The target was a CMP/dCMP-type deaminase domain-containing protein from Rhabditida, possibly a single domain of it.

Target sequence: MSFMEEAFKLAEEALENNEVPVGCVFVHNGKIISSGRNETNLIKDPTAHAEMVAIRKMRREIPDLKQILQESELYVTLEPCIMCAAGLFELGIKKIVYPAKNPRFGGIESVGSAEKYRVENVKTEIIYDSKYNDRSIGLLKDFYDRENPFCPLDKRKIK

Starting minibinder sequence: MKVINFKNYKIVSNIFEPLESDGKEVILIALAAIDENGNSYPLGVLPVPADKDPEEVLKKILKKLAEKSKDKKFEVFFSAFRELRKDNSFFRFQ

The predicted pose of the binder on its target:
Amino acid sequence: MSFMEEAFKLAEEALENNEVPVGCVFVHNGKIISSGRNETNLIKDPTAHAEMVAIRKMRREIPDLKQILQESELYVTLEPCIMCAAGLFELGIKKIVYPAKNPRFGGIESVGSAEKYRVENVKTEIIYDSKYNDRSIGLLKDFYDRENPFCPLDKRKIK
Amino acid sequence: MKVINFKNYKIVSNIFEPLESDGKEVILIALAAIDENGNSYPLGVLPVPADKDPEEVLKKILKKLAEKSKDKKFEVFFSAFRELRKDNSFFRFQ
């Protein structure tokens, strides 16, 4: 199973638990070192996006997290929001792979950009992998259609 | 997790991993806002020098935001926060 498939497994678990269906895995030296899915409703914390959940797990377990992340890759099912993107850039993540844009809150190529988060010598590689685009968008549609099928998707807030 | 009231929003902050930047240790604070209807909005991450109180730094930034914005829409609040992020006096050691 590819790293993106592992991230989508977590996104599907989020959907099954009535969370925004976003999942991610962090990979270091070809191995998953952490994973997360959206938990904002579960723990009543609006910062508990998939990326932040995975980082908080690593923070408790890895003593030199910034050094490890500078050699690590993130596979996430949706463009990181401006909060998560900012954190990833400050930590110096080596690579971010995502298959779908986040026009409302995206922090890499949407409402924010890597250039606007000019952290010293930020060299994060960004890979937009459209192979999984339809799957990512489909999960988001399934979630927001359950919540309020009469509300246009572009008006709904990420939780 | 810390919660600060700001206009019609609650600002939620969570501290995560201290890190070194340009020979100085910083603390990263993840930030989101919750409006009066319970909707959440990601804001960003605030890097704070480890020798400063993160809550006091956040309060100063929010005070500046209140001075510079009407805070009537998420996009206005969000845009003002991004502009303050470029201000080295609060976000960076340079």
């Amino acid at each position: 199973m590819s790293f993106m498939e592992e991230a989508f497994k977590l996104a599907e678990e989020a959907l099954e638990n009535n969370e925004v269906p976003v999942g991610c895995v962090f990979v270091h030296n070809g191995k998953i070192i952490s994973s997360g899915r959206n938990e904002t409703n579960l723990i009543k914390d609006p910062t508990a996006h998939a990326e932040m959940v995975a980082i908080r797990k690593m923070r408790r377990e890895i003593p030199d997290l910034k050094q490890i992340l500078q050699e690590s890759e993130l596979y996430v099912t949706l463009e990181p929001c401006i909060m998560c993107a900012a954190g990833l850039f400050e930590l110096g993540i080596k690579k971010i792979v995502y298959p779908a844009k986040n026009p409302r809150f995206g922090g890499i190529e949407s409402v924010g950009s890597a250039e606007k988060y000019r952290v010293e010598n930020v060299k994060t590689e960004i890979i937009y992998d459209s192979k999984y685009n339809d799957r990512s968008i489909g999960l988001l549609k399934d979630f927001y259609d359950r919540e309020n099928p009469f509300c246009p998707l572009d008006k709904r807030k990420i939780k | 997790m810390k919660v600060i009231n700001f206009k019609n929003y609650k600002i939620v902050s969570n501290i995560f991993e201290p890190l070194e930047s340009d020979g100085k240790e910083v603390i990263l604070i993840a930030l989101a806002a919750i409006d009066e209807n319970g909707n959440s909005y990601p804001l960003g991450v605030l890097p704070v020098p480890a020798d400063k109180d993160p809550e006091e730094v956040l309060k100063k930034i929010l005070k500046k935001l209140a001075e510079k914005s009407k805070d009537k829409k998420f996009e206005v609040f969000f845009s003002a926060f991004r502009e303050l992020r470029k201000d080295n006096s609060f976000f960076r050691f340079q």

All structures and binding outcomes described here were predicted by computation, not measured.

## Variant 1: S13R

In the prediction, S13R seemed to hurt binding. Neither serine nor arginine made steady target contact from this position in the binder's second strand, though the binder's Phe16 lost its packing on target Ile55. Any effect was probably indirect, and the starting design remained the baseline.

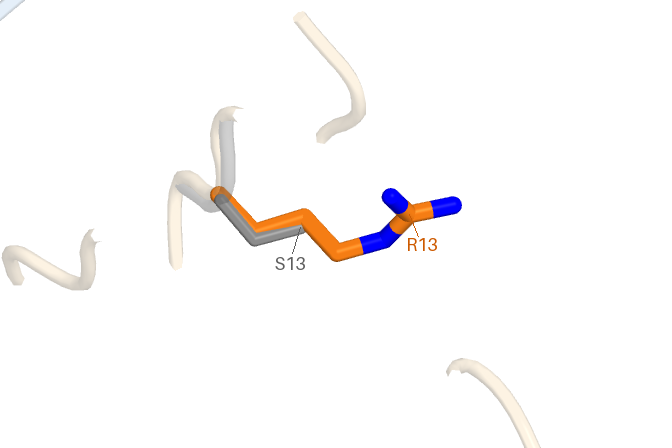
S13R is shown with the old side chain gray and the new one orange, while target residues, blue in the close-ups, are too distant to appear. Each close-up shows one of several predicted models, with close polar atoms joined by dashes; the text goes by what most predictions agree on, which may be fewer bonds.

## Variant 2: E20I

Predicted binding after E20I remained comparable. Binder Glu20, in the second strand, had made a backbone hydrogen bond to target Lys66, whereas isoleucine found no lasting partner. That bond appeared dispensable, and the baseline stood.

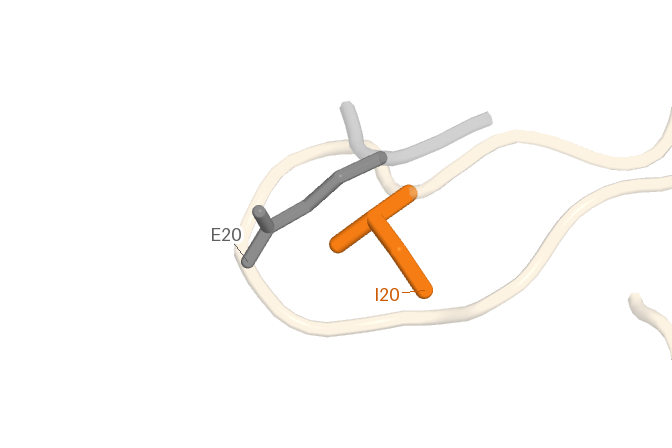
The close-up shows E20I, with no target residue in range.

## Variant 3: L19P/S40P

The predicted call on L19P/S40P was no real change in binding. Binder Leu19 had packed against target Lys66 and Leu91, while proline only grazed Lys66. In the fourth strand, Pro40 gave up serine's hydrogen bond to the backbone of target Ile158. The pose shifted, and binder Asn14 lost its bond to target Thr47. The contacts did not explain why these losses were tolerated, and neither proline was kept.

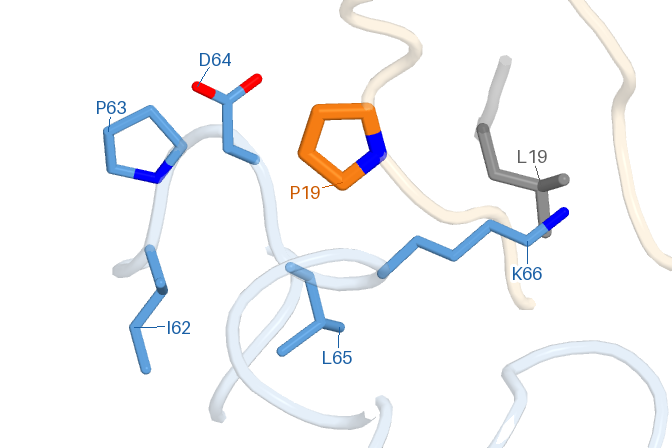
L19P is shown near target Leu65 and Lys66, with the old binder laid onto the new pose.

## Variant 4: V12T/A32D

Against the baseline, V12T/A32D sharply lowered predicted affinity. Binder Val12 and Ala32, in the second and third strands, had both rested on target Pro46, and the variant could not be placed reliably. Polar groups probably suited this nonpolar contact poorly, especially an aspartate beside target Asp45, but the two substitutions were not separated.

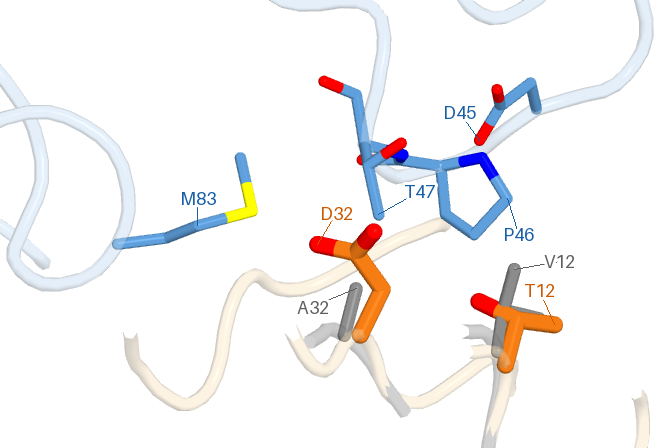
V12T/A32D is laid onto the earlier pose near target Asp45, Pro46, Thr47 and Met83.

## Variant 5: F16L/P47L

Given F16L/P47L, binding was expected to improve. In the second strand, binder Phe16 had lain against target Met52, Ile55 and Leu91. Leucine kept only Met52 of these but added a backbone hydrogen bond to target Arg59, perhaps because a smaller side chain let the strand settle differently. Binder Leu47, in the fourth strand, packed on target Glu90 as proline had.

The gain came despite the loss of binder Arg85's salt bridge to target Glu90 and binder Val45's contact with target Gly87. Neither substitution could be credited alone, and both entered the new baseline.

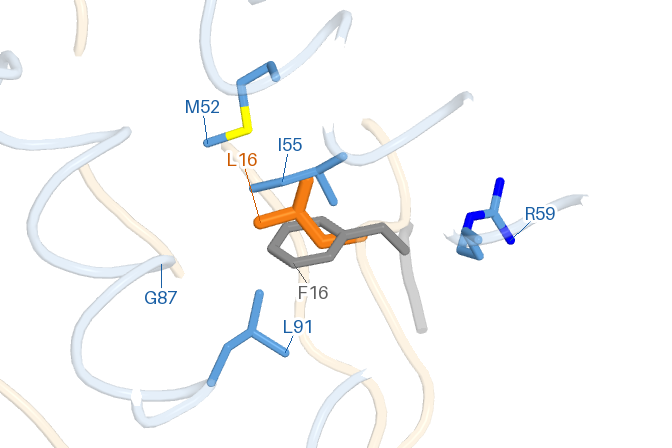
F16L is shown among target Met52, Ile55, Arg59, Gly87 and Leu91.

## Variant 6: F93L

F93L seemed binding-neutral in the model. This loop position near the binder's C-terminus had no steady hold on the target with either side chain, so the baseline kept phenylalanine.

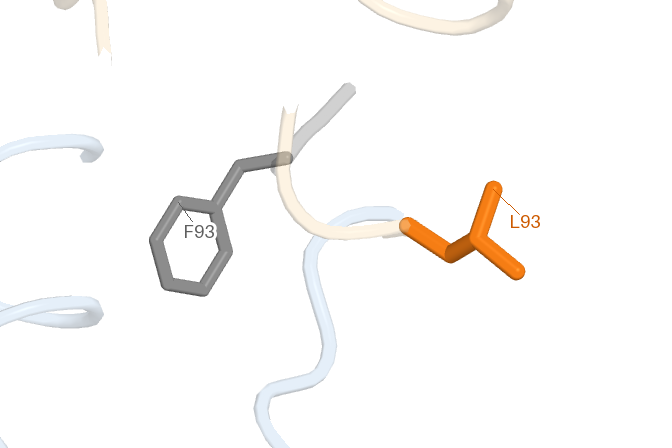
F93L is shown with the old binder laid onto the new pose and no target residue in range.

## Variant 7: S21L

S21L appeared not to matter for predicted binding. Binder Ser21, in the second strand, had no consistent target partner, and leucine gained none. Extra hydrophobic surface presumably offered little without something to pack against, and it was not kept.

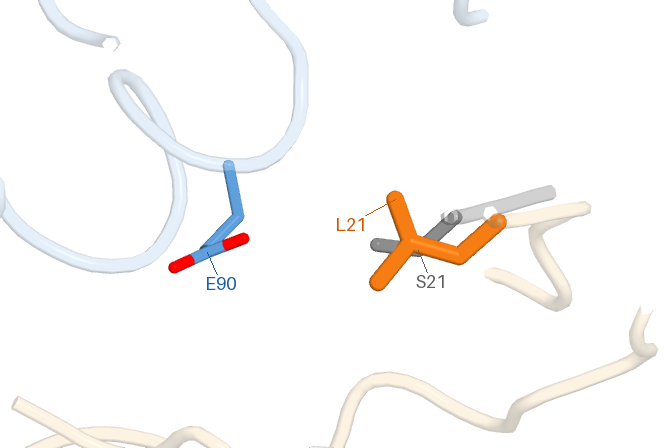
S21L is shown near target Glu90.

## Variant 8: L28Q/R92T

Modelled binding after L28Q/R92T deteriorated greatly, and no dependable pose emerged. In the third strand, binder Leu28 had packed on target Glu90 and Leu91, while binder Arg92, in a loop, had only brushed Glu90. Losing a nonpolar contact and a positive charge near that glutamate could each have contributed.

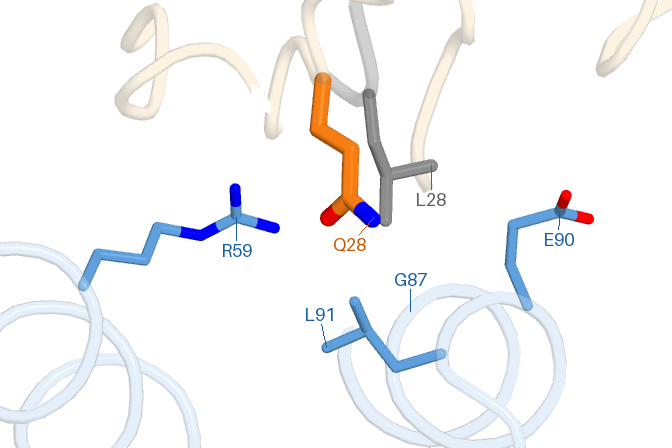
L28Q is shown with target Arg59, Gly87, Glu90 and Leu91.

## Variant 9: L16M/G44A

The prediction for L16M/G44A was much weaker binding. Binder Met16 reached target Met52, Ile55 and Arg56 but lacked leucine's backbone bond to Arg59, which bonded to the backbone of binder Glu17 and Pro18 instead. In the fourth strand, Gly44 had lightly touched target Ile82 and Met83, and alanine grazed only Met83.

The pose moved, separating binder Asn14, Glu17 and Leu28 from target Thr47, Leu91 and Glu90, respectively. Either substitution could have caused the move, and both were dropped.

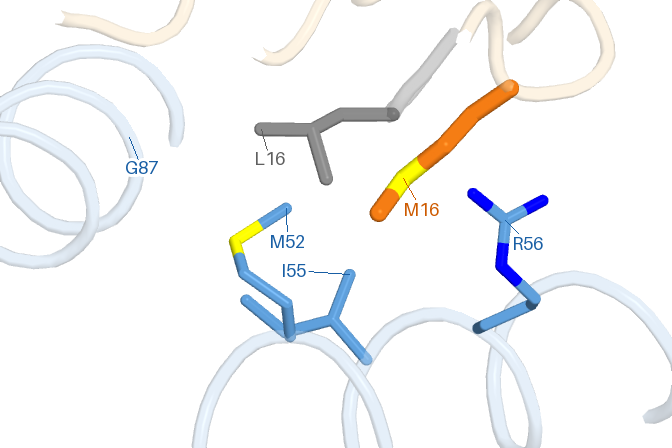
L16M is shown among target Met52, Ile55, Arg56 and Gly87.

## Variant 10: G44L

Relative to the baseline, G44L greatly lowered computed affinity. Binder Leu44 merely skimmed target Met83 and Ala86. The pose shifted and, although new contacts formed elsewhere, the same three were lost as with L16M/G44A. Since both variants put a side chain at position 44, glycine probably mattered by letting the strand lie close to the target's helix.

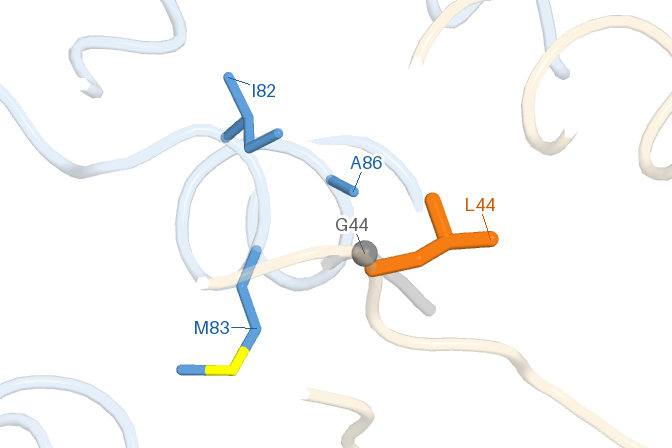
G44L is shown beside target Ile82, Met83 and Ala86.

## Variant 11: N14Y/P42V

With N14Y/P42V, the model expected greatly diminished binding. In the second strand, binder Asn14 had hydrogen-bonded to target Asp45 and Thr47, whereas the bulkier tyrosine leaned on target Arg56 instead. In the fourth strand, Val42 kept proline's packing on target Cys81, Ile82 and Phe105 and added Met83. The missing hydrogen bonds were the more visible damage, though the tyrosine was not tested alone.

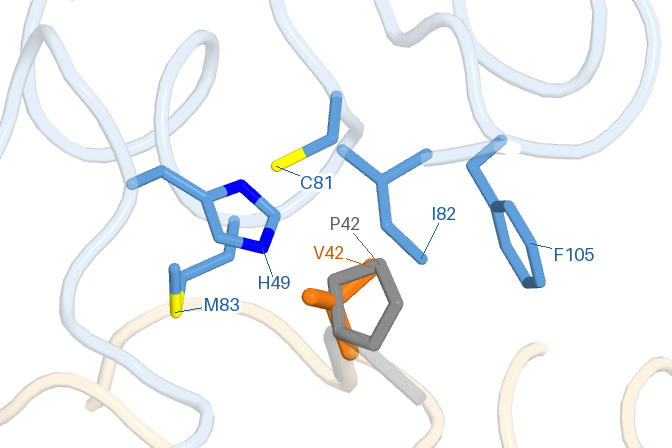
P42V is shown among target His49, Cys81, Ile82, Met83 and Phe105.

## Variant 12: L31V/P42V

L31V/P42V seemed to hurt binding in the prediction. Binder position 31, in the third strand, only grazed target Thr47 and Met83 with either residue. Binder Val42 again added target Met83, and binder Arg85 regained its salt bridge to target Glu90, so the contacts did not account for the decline. Proline's rigidity or leucine's support of the fold may have been missed.

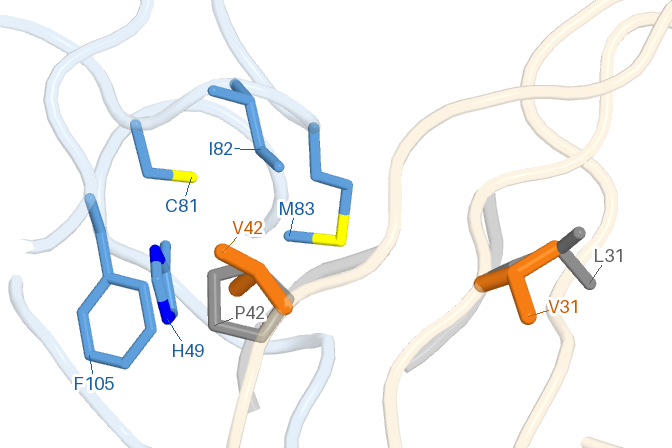
L31V/P42V is shown with target His49, Cys81, Ile82, Met83 and Phe105.

## Variant 13: L28Q

On its own, L28Q appeared to weaken modelled binding. Where binder Leu28 had packed on target Glu90 and Leu91, glutamine made only glancing contact with them and Gly87. A polar amide probably fitted this helix surface less well than leucine did. The decline was smaller than with L28Q/R92T, suggesting that R92T had added to that loss.

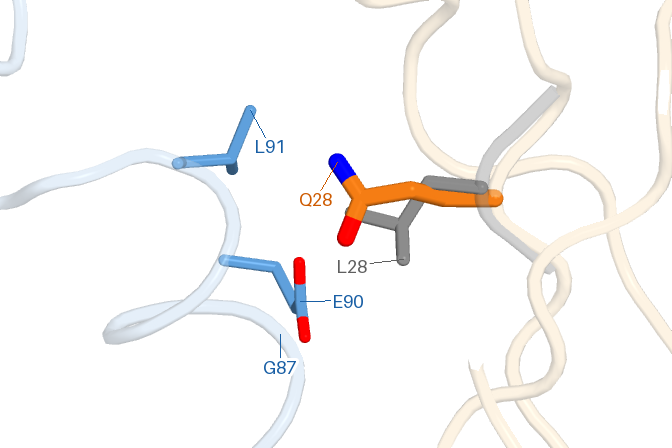
L28Q is shown against target Gly87, Glu90 and Leu91.

## Variant 14: V45E

Predicted binding after V45E deteriorated severely, leaving no trustworthy pose. Binder Val45, in the fourth strand, had sat on target Ala86. Glutamate would have brought a charge onto this nonpolar spot, close to the like charge of target Glu90, which plausibly explained the loss.

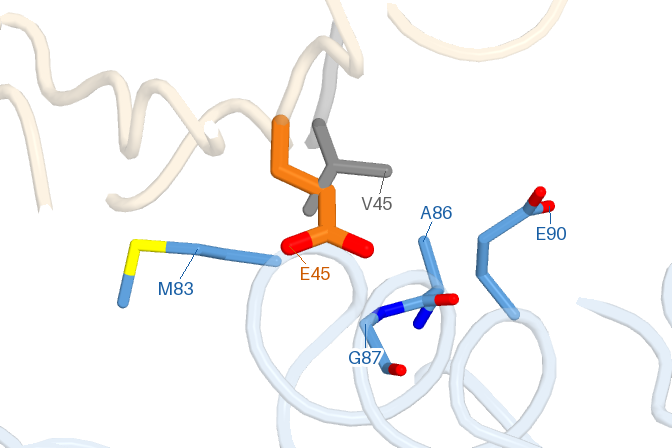
V45E is shown near target Met83, Ala86, Gly87 and Glu90.

## Variant 15: L19P/N39D

The computed verdict on L19P/N39D was essentially unchanged binding. Binder Leu19 by now only brushed target Lys66 and Glu90, and proline made no steady contact. In the fourth strand, the change to Asp39 traded a faint touch on target Lys155 for one on Lys157, without forming a salt bridge. Binder Leu16 and Pro18 gained some packing, but the baseline stood.

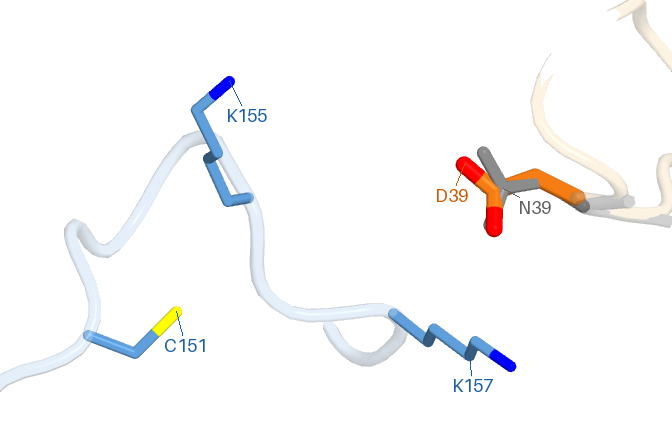
N39D is shown near target Cys151, Lys155 and Lys157.

## Variant 16: L16I

Compared with the baseline, L16I raised predicted affinity. Binder Ile16 kept both the packing on target Met52 and the backbone bond to target Arg59. Binder Leu28 gained target Gly87, while binder Ala30 and Leu47 lost target Met52 and Glu90, respectively. These exchanges did not clearly explain the gain, but β-branched isoleucine favors strands and may have steadied the bonded backbone. This variant became the baseline.

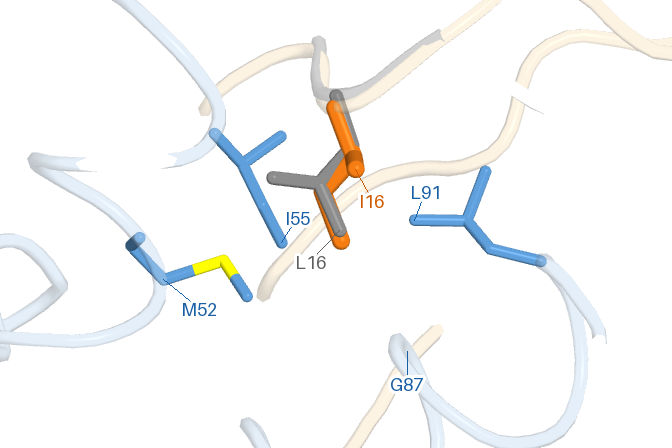
L16I is shown among target Met52, Ile55, Gly87 and Leu91.

## Variant 17: F93V

Given F93V, binding was expected to stay about the same. Binder position 93 again made no steady target contact. A few contacts rearranged elsewhere, with binder Arg85 moving from target Tyr117 to Ile82, and the substitution was not kept.

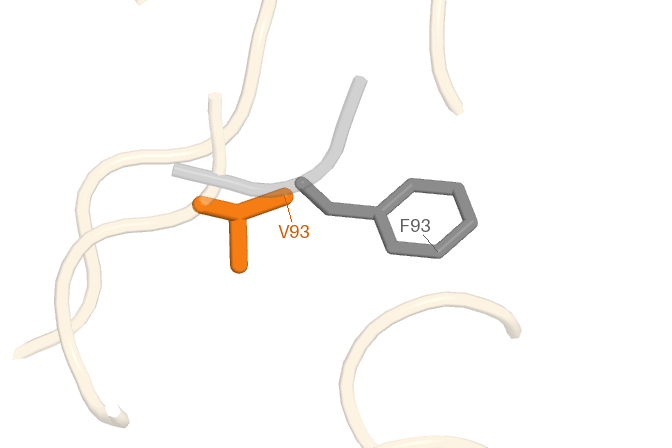
The close-up shows F93V, with no target residue near enough to draw.

## Variant 18: A30L

A30L seemed to hurt predicted binding. In the third strand, binder Ala30 had packed on target Thr47 and Met83. Leucine kept both and added target Met52, but binder Leu28 lost target Gly87. The larger side chain may have crowded a space that alanine already fitted, so the baseline was retained.

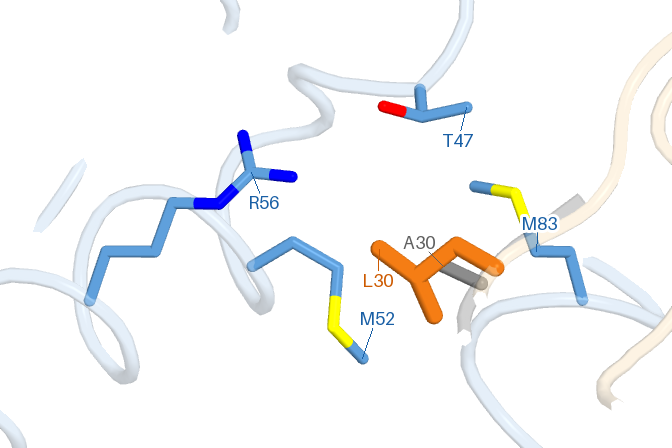
A30L is shown among target Thr47, Met52, Arg56 and Met83.

## The final design and the target's preferences

The best design was variant 16, which differed from the start by F16I/P47L and was predicted to bind far better, with a confidently modelled interface.

Final sequence: MKVINFKNYKIVSNIIEPLESDGKEVILIALAAIDENGNSYPLGVLLVPADKDPEEVLKKILKKLAEKSKDKKFEVFFSAFRELRKDNSFFRFQ

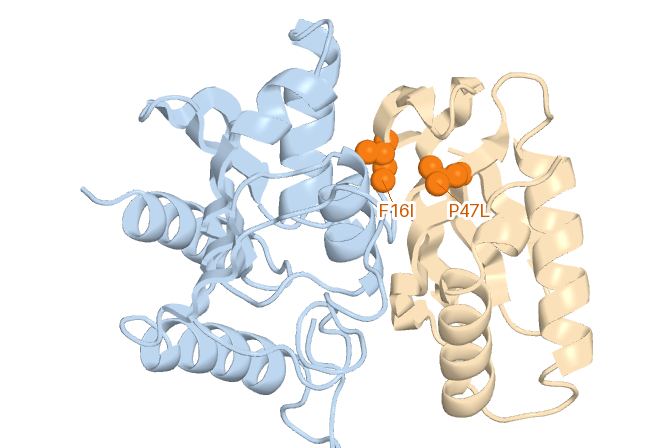
The final complex is shown with the target pale blue, the binder pale orange and the side chains that differ from the start as orange spheres.

The predictions favored a close fit of the binder's strands against the target's helices and its Asp45 to Thr47 loop. At binder position 16 they preferred a branched aliphatic residue, best of all isoleucine, packing on target Met52 with its backbone bonded to Arg59. They favored nonpolar side chains at binder Leu28, against target Gly87, Glu90 and Leu91, and at binder Val45, against target Ala86. Small residues suited binder positions 30 and 44, both near target Met83.

Paired substitutions gave less certain support for keeping binder Val12 and Ala32 on target Pro46, binder Asn14 bonded to target Asp45 and Thr47, and binder Pro42 against target Cys81, Ile82 and Phe105. Binder Leu47 was never tested alone, and substitutions at binder positions 19, 20, 21, 39, 40 and 93 made little predicted difference.

The changes the predictions disfavored most consistently were polar or charged groups on the nonpolar contacts and extra bulk where the binder already lay close to the target.